User: What surface does this 90-residue minibinder cover on its target, the restriction system protein Mrr-like N-terminal domain-containing protein from the Bacteroidota/Chlorobiota group?

Target: MHQELPKFHETFNPILEILSNGEVIHTRVMQKRVIEKYYAHLPKELLEETTKSGENLINNRIAWGKSYLKKGGYIHYPSRGNVQITEKGIAQKNTFKFK

Starting binder: QEEEEDEYELMDKLYSKAAKFLKKKLKENGIKADYEVISEVIFEALVEVSPEDLEAALADPSPILEEIYKKAVKELAPDINKYKEEKKSQ

Reply: It covers a mostly helical face around the target's Trp64, bordered by basic residues including Arg28, Lys71 and Arg80. Binder helices 1 and 2 make most contacts. All structures and outcomes here are computed predictions, not laboratory measurements. Each round mutates the template, the best binder so far, and is judged against it.

User: How do L46R and E48K in helix 2 fare?

Reply: Leu46 rests on the target's Trp64, and Glu48 pairs with its Lys71. The variant ranks far worse, with no reliable placement. Charge beside the ring and repulsion from the lysine could both contribute.

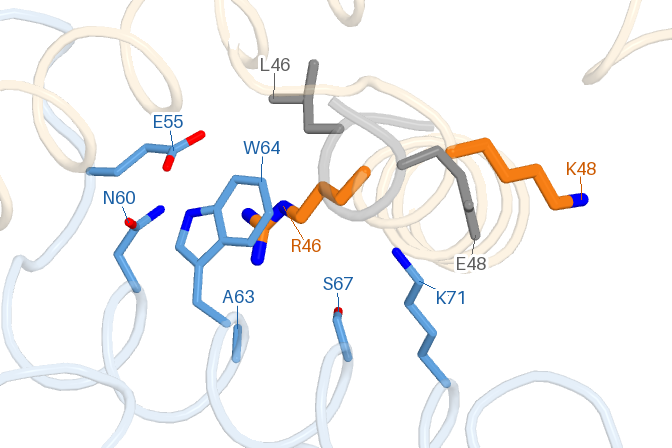
L46R and E48K near target Trp64 and Lys71, with old side chains gray, new ones orange and target residues blue. In every panel, a dashed line is a polar contact in that particular model; the description keeps to bonds found in a majority of the models.

User: What about E44Q with L46K?

Reply: Glu44, also in helix 2, grazes target Lys70 and Tyr77, while Leu46 meets Trp64. Predicted affinity decreases sharply, and the pose is again uncertain. Both rounds put a charge at binder position 46, suggesting it prefers a nonpolar residue.

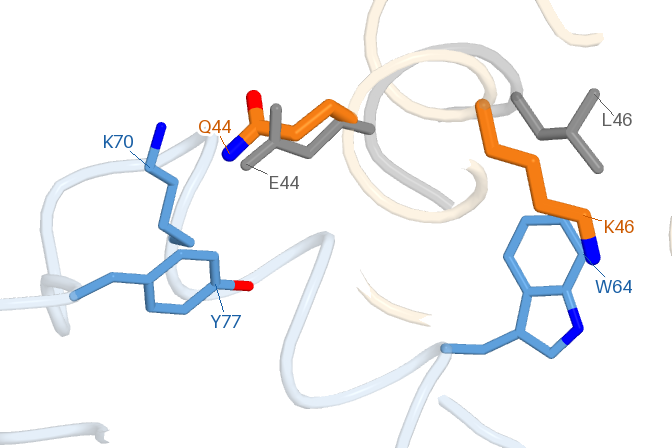
L46K and E44Q, overlaid on the earlier pose, beside target Trp64, Lys70 and Tyr77.

User: And E36L with F43G, along the same helix?

Reply: Glu36 touches target His26 and pairs with Arg28; Phe43 covers target Ala63 and Trp64. This ranks lower. Leu36 packs without the salt bridge and glycine leaves little contact, so either loss may matter.

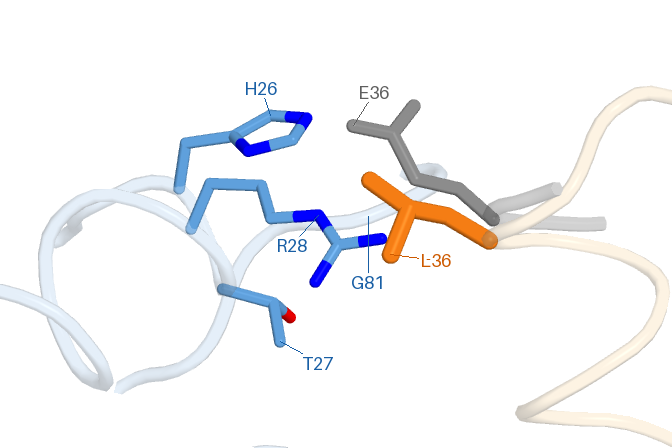
E36L among target His26, Thr27, Arg28 and Gly81.

User: What do E4A, A19L and K23L do in helix 1?

Reply: Glu4 and Ala19 only brush the target, while Lys23 pairs with its Glu55. The ranking hardly moves. Leu19 stays marginal and the other two make no lasting contact, so that salt bridge seems dispensable.

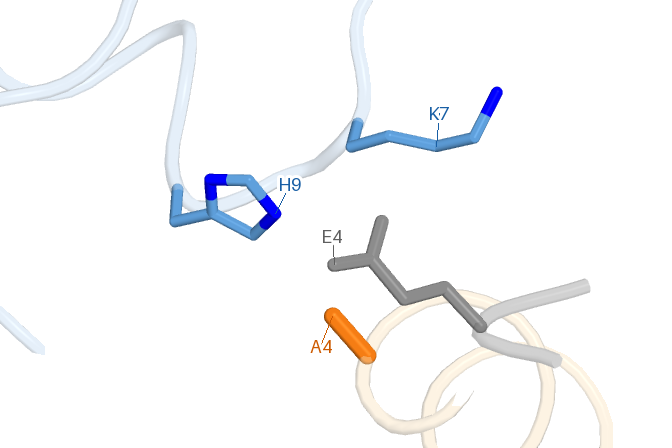
E4A near target Lys7 and His9.

User: How about Y8F, S16T and F43R?

Reply: In helix 1, Tyr8 lies against target Lys7, Phe8 and Arg61, and Ser16 skims a loop. Phe43 covers target Ala63 and Trp64. Predicted affinity is about unchanged. Arg43 keeps that packing and pairs with target Glu55, binder Phe8 meets Arg61 and Trp64, and Thr16 disengages. Gains and losses may cancel.

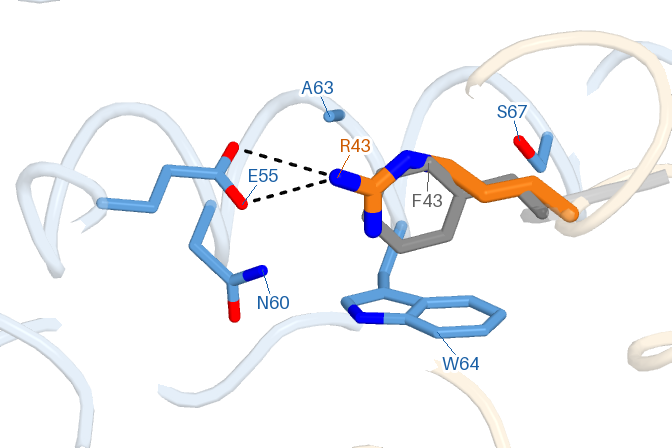
F43R beside target Glu55, Ala63 and Trp64.

User: What follows from D12E and E36D?

Reply: Asp12 in helix 1 grazes target Leu57 and Trp64; Glu36 contacts target His26 and Arg28. The modelled interface improves, and this becomes the template. Glu12 forms a salt bridge to target Arg61, while Asp36 keeps its bridge and hydrogen-bonds to His26. Either change in reach could be responsible.

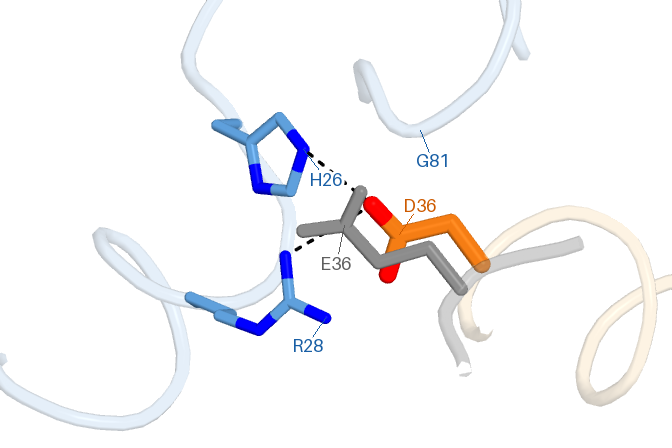
E36D with target His26 and Arg28.

User: And Y15F with E48G?

Reply: Tyr15 in helix 1 leans on target Glu55, and Glu48 pairs with target Lys71. The result ranks far lower. Phe15 moves to target Trp64, and Gly48 makes a backbone hydrogen bond to target Tyr68. The lost hydroxyl, the lost bridge or glycine's tendency to loosen helices might explain it.

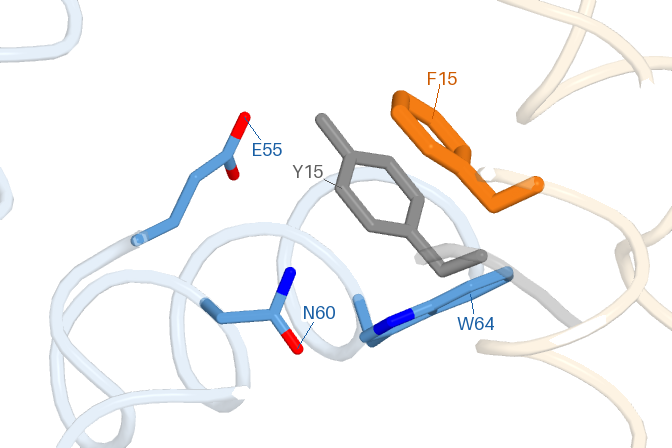
Y15F near target Glu55, Asn60 and Trp64.

User: What about Q1S with F43R?

Reply: Terminal Gln1 has no stable partner; Phe43 covers target Ala63, Trp64 and Ser67. This ranks higher and is carried forward. Ser1 stays free, while Arg43 preserves the packing and adds a bridge to target Glu55, probably the useful change. Binder Tyr8 now hydrogen-bonds to target Asn60 and Arg61, which the phenylalanine side chain accompanying F43R earlier cannot do.

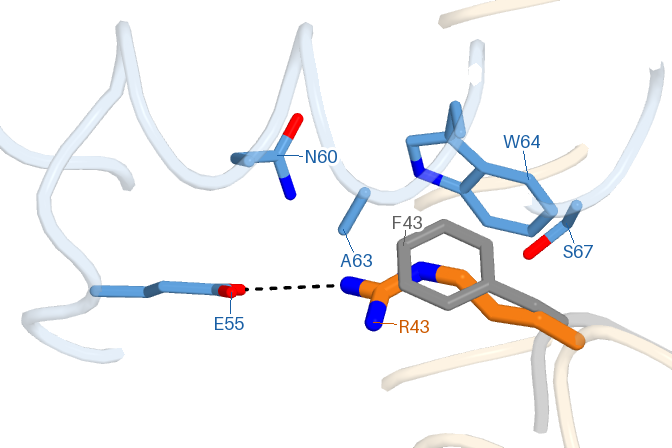
F43R amid target Glu55, Ala63, Trp64 and Ser67.

User: How do M11R, E44D and A45S fare?

Reply: Met11 in helix 1 touches target Trp64 and Tyr68. Glu44 bridges to target Lys70 and Arg80 and rests on Tyr77, while Ala45 has no steady contact. Predicted affinity increases, so all three enter the template. Arg11 stays on Trp64 and hydrogen-bonds to Tyr68, Asp44 bonds to target Ser67 and Tyr77, and Ser45 remains free. The new hydrogen bonds plausibly help, as may a bridge gained between binder Asp79 and Arg80.

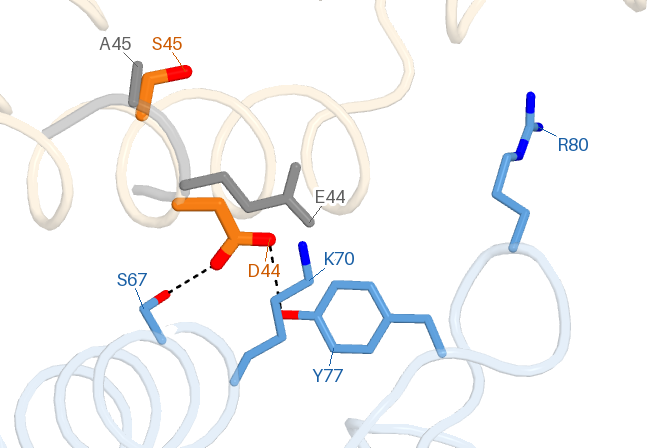
E44D and A45S with target Ser67, Lys70, Tyr77 and Arg80.

User: What happens with V47K and D79Q?

Reply: Val47 in helix 2 nestles among target Trp64, Ser67, Tyr68 and Lys71; Asp79 in helix 4 pairs with Arg80. The modelled interface deteriorates greatly. Lys47 retains only Tyr68 and Lys71, and Gln79 lets go. A charge probably suits valine's niche poorly, though the bridge disappears too.

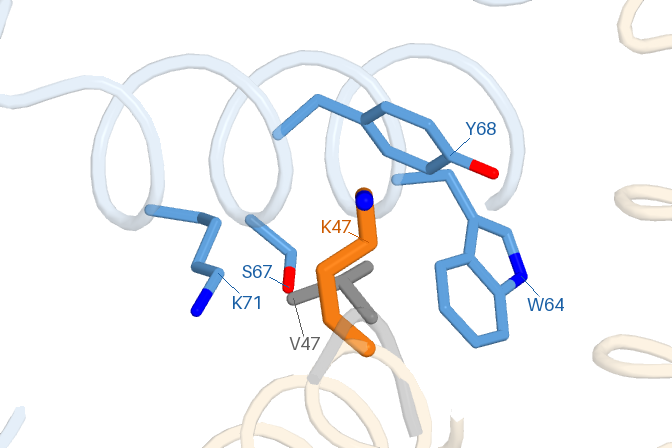
V47K among target Trp64, Ser67, Tyr68 and Lys71.

User: And E40R with D44W?

Reply: Glu40 in helix 2 pairs with target Lys66, and Asp44 bonds to Ser67 and Tyr77. This ranks far worse. Arg40 sits near target Arg80, and Trp44 packs against Lys70 and Tyr77 without those bonds. Removing two acids from a basic patch is the likely cost.

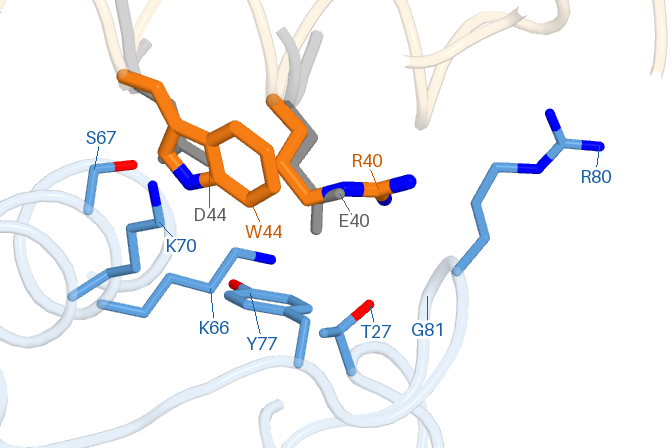
E40R and D44W near target Lys66, Lys70, Tyr77 and Arg80.

User: What do R11P and R43H do?

Reply: Both arginines lie on target Trp64, with Arg11 bonding to Tyr68 and Arg43 to Glu55. Predicted affinity decreases. Both replacements still touch Trp64 but lose those links, although His43 bonds to target Asn60. Proline may also distort helix 1.

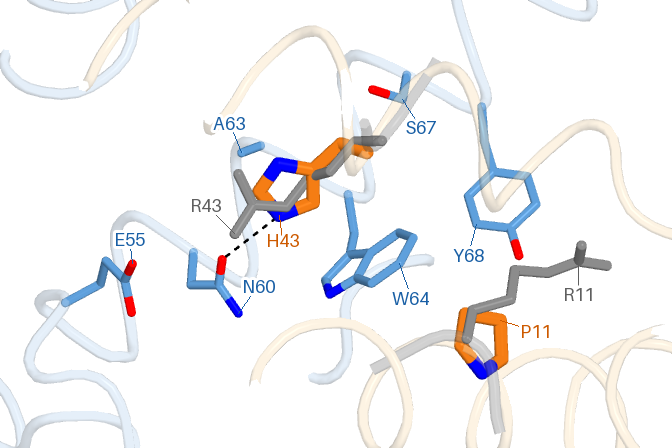
R43H and R11P with target Glu55, Asn60, Trp64 and Tyr68.

User: How about E4L and V37Y?

Reply: Glu4 skims target Phe8 and His9, and Val37 in helix 2 touches target Arg80. The ranking is similar, so the template stays. Leu4 packs against target Phe8, His9 and Phe98, while Tyr37 keeps Arg80. The contacts don't explain why the extra packing brings no gain.

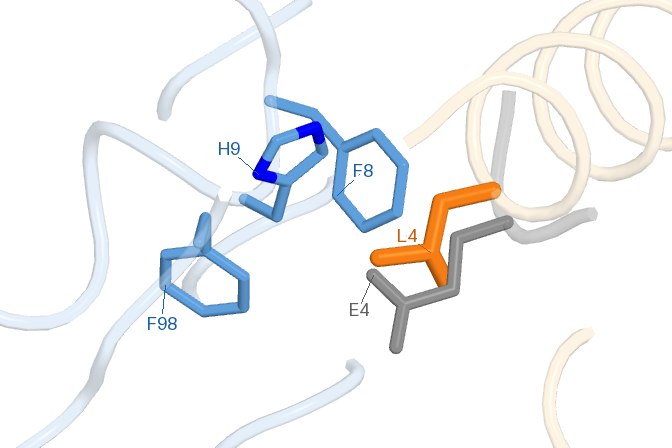
E4L beside target Phe8, His9 and Phe98.

User: And Y8W with V47L?

Reply: Tyr8 contacts target Phe8, Arg61 and Trp64, bonding to Asn60 and Arg61; Val47 occupies its niche by Tyr68. Predicted affinity holds roughly level. Both replacements keep their packing partners, though Trp8 lacks the hydrogen bonds. Somewhat larger hydrophobic residues appear tolerated.

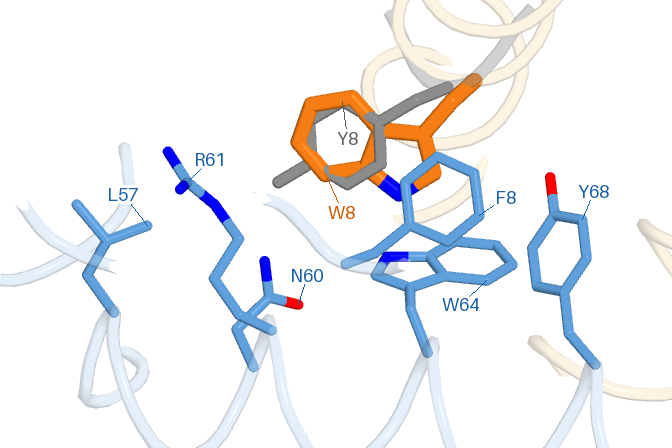
Y8W among target Phe8, Asn60, Arg61 and Trp64.

User: What about E40L and D44N?

Reply: Both acids lie on target Tyr77, with Glu40 bridging to Lys66 and Asp44 bonding to Ser67 and Tyr77. The pair ranks lower. Leu40 keeps only the packing, and Asn44 only the Ser67 bond, again suggesting that polar links matter here.

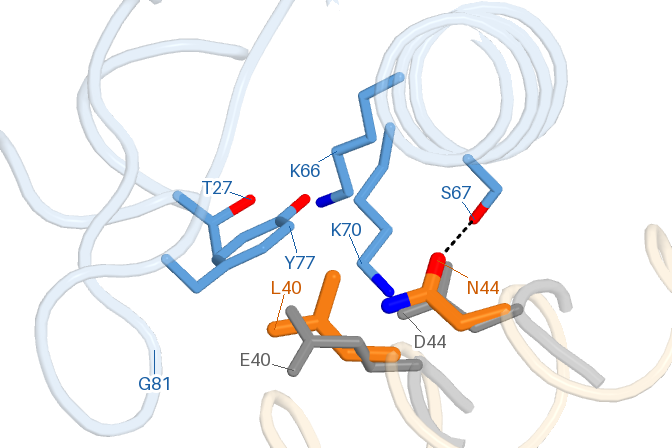
E40L and D44N near target Lys66, Ser67 and Tyr77.

User: What comes of R43F with D44E?

Reply: Arg43 pairs with target Glu55, and Asp44 bonds to Ser67 and Tyr77. Restoring the starting residues makes the modelled interface deteriorate sharply. Packing persists but those links vanish, which supports their joint value without separating them.

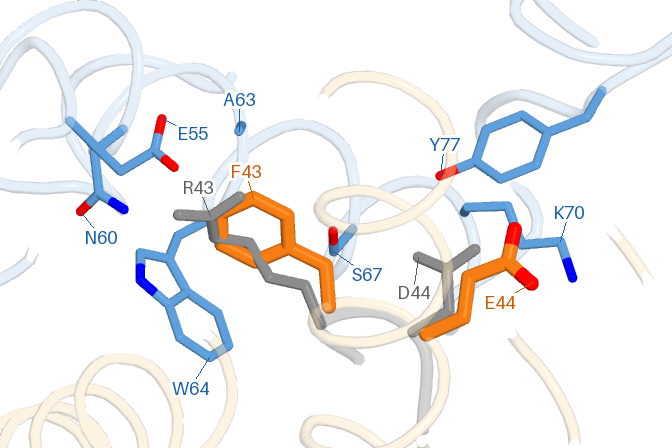
R43F and D44E with target Glu55, Trp64, Ser67 and Tyr77.

User: How do E4L, E48A and N81A fare?

Reply: Glu4 brushes target Phe8 and His9, Glu48 rests on target Lys71, and Asn81 in helix 4 has no steady partner. The ranking barely changes. Leu4 again packs against the aromatic patch, Ala48 only grazes Lys71, and Ala81 stays free. Glu48 looks dispensable in this template.

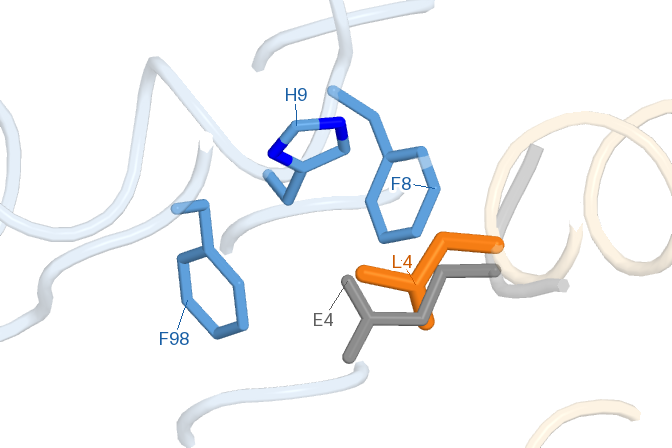
E4L against target Phe8, His9 and Phe98.

User: And E40Q with D79V?

Reply: Glu40 and Asp79 pair with target Lys66 and Arg80, respectively. Predicted affinity stays about the same. Gln40 hydrogen-bonds to Lys66 and remains on Tyr77, while Val79 loses contact. A neutral polar residue seems sufficient at position 40, and the tolerance at 79 points to V47K as the cause of the earlier drop with D79Q.

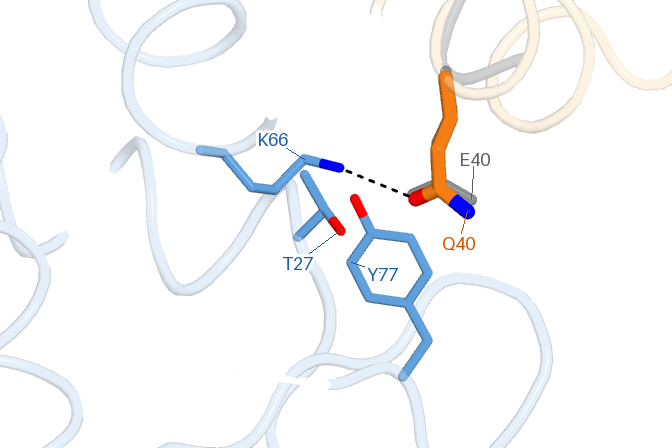
E40Q beside target Thr27, Lys66 and Tyr77.

User: What about V47E and L76D?

Reply: Val47 sits against target Trp64 and Tyr68, while Leu76 in helix 4 scarcely reaches Arg80. The variant ranks far lower, with no dependable pose. Burying an acid at position 47 is probably costly, though Asp76 might also unsettle the binder's fold.

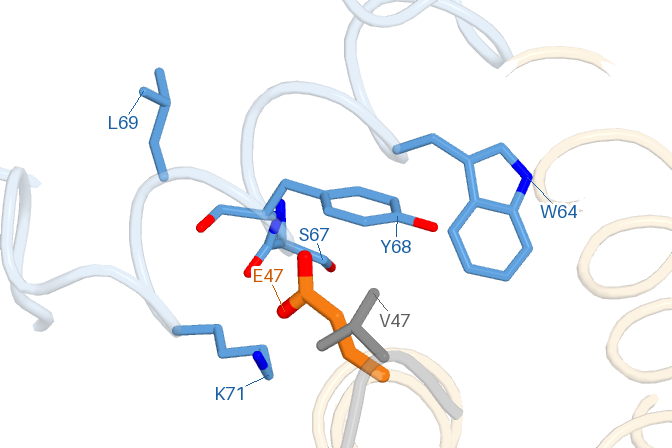
V47E, overlaid on the earlier pose, near target Trp64, Ser67, Tyr68 and Lys71.

User: Which design is best overall?

Reply: The template carrying Q1S, M11R, D12E, E36D, F43R, E44D and A45S. It ranks far better than the start, and its interface is predicted with confidence.

Final binder: SEEEEDEYELREKLYSKAAKFLKKKLKENGIKADYDVISEVIRDSLVEVSPEDLEAALADPSPILEEIYKKAVKELAPDINKYKEEKKSQ

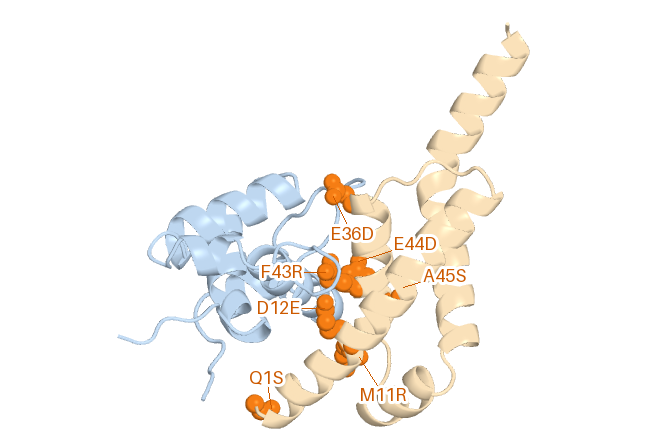
The final complex, with the target pale blue, the binder pale orange and side chains that differ from the start as orange spheres.

User: What does this target want from a binder?

Reply: The predictions favor surrounding target Trp64 with an aromatic residue at binder position 8, nonpolar residues at 46 and 47, and arginines at 11 and 43, which pack while reaching target Tyr68 and Glu55. The best design also keeps Tyr15 on that ring, and its Glu12 ends up hydrogen-bonded to target Asn60 and Trp64.

Along the basic border, they favor aspartate at 36 for target Arg28, glutamate or glutamine at 40 for Lys66, and aspartate at 44 for Ser67 and Tyr77. Binder positions 4, 37 and 79 look permissive, and 48 accepts alanine.

They disfavor charges at 46 or 47, stripping the polar links from 40 and 44 together, and glycine or proline in the contact helices. Every round combines mutations, so these individual preferences remain inferences.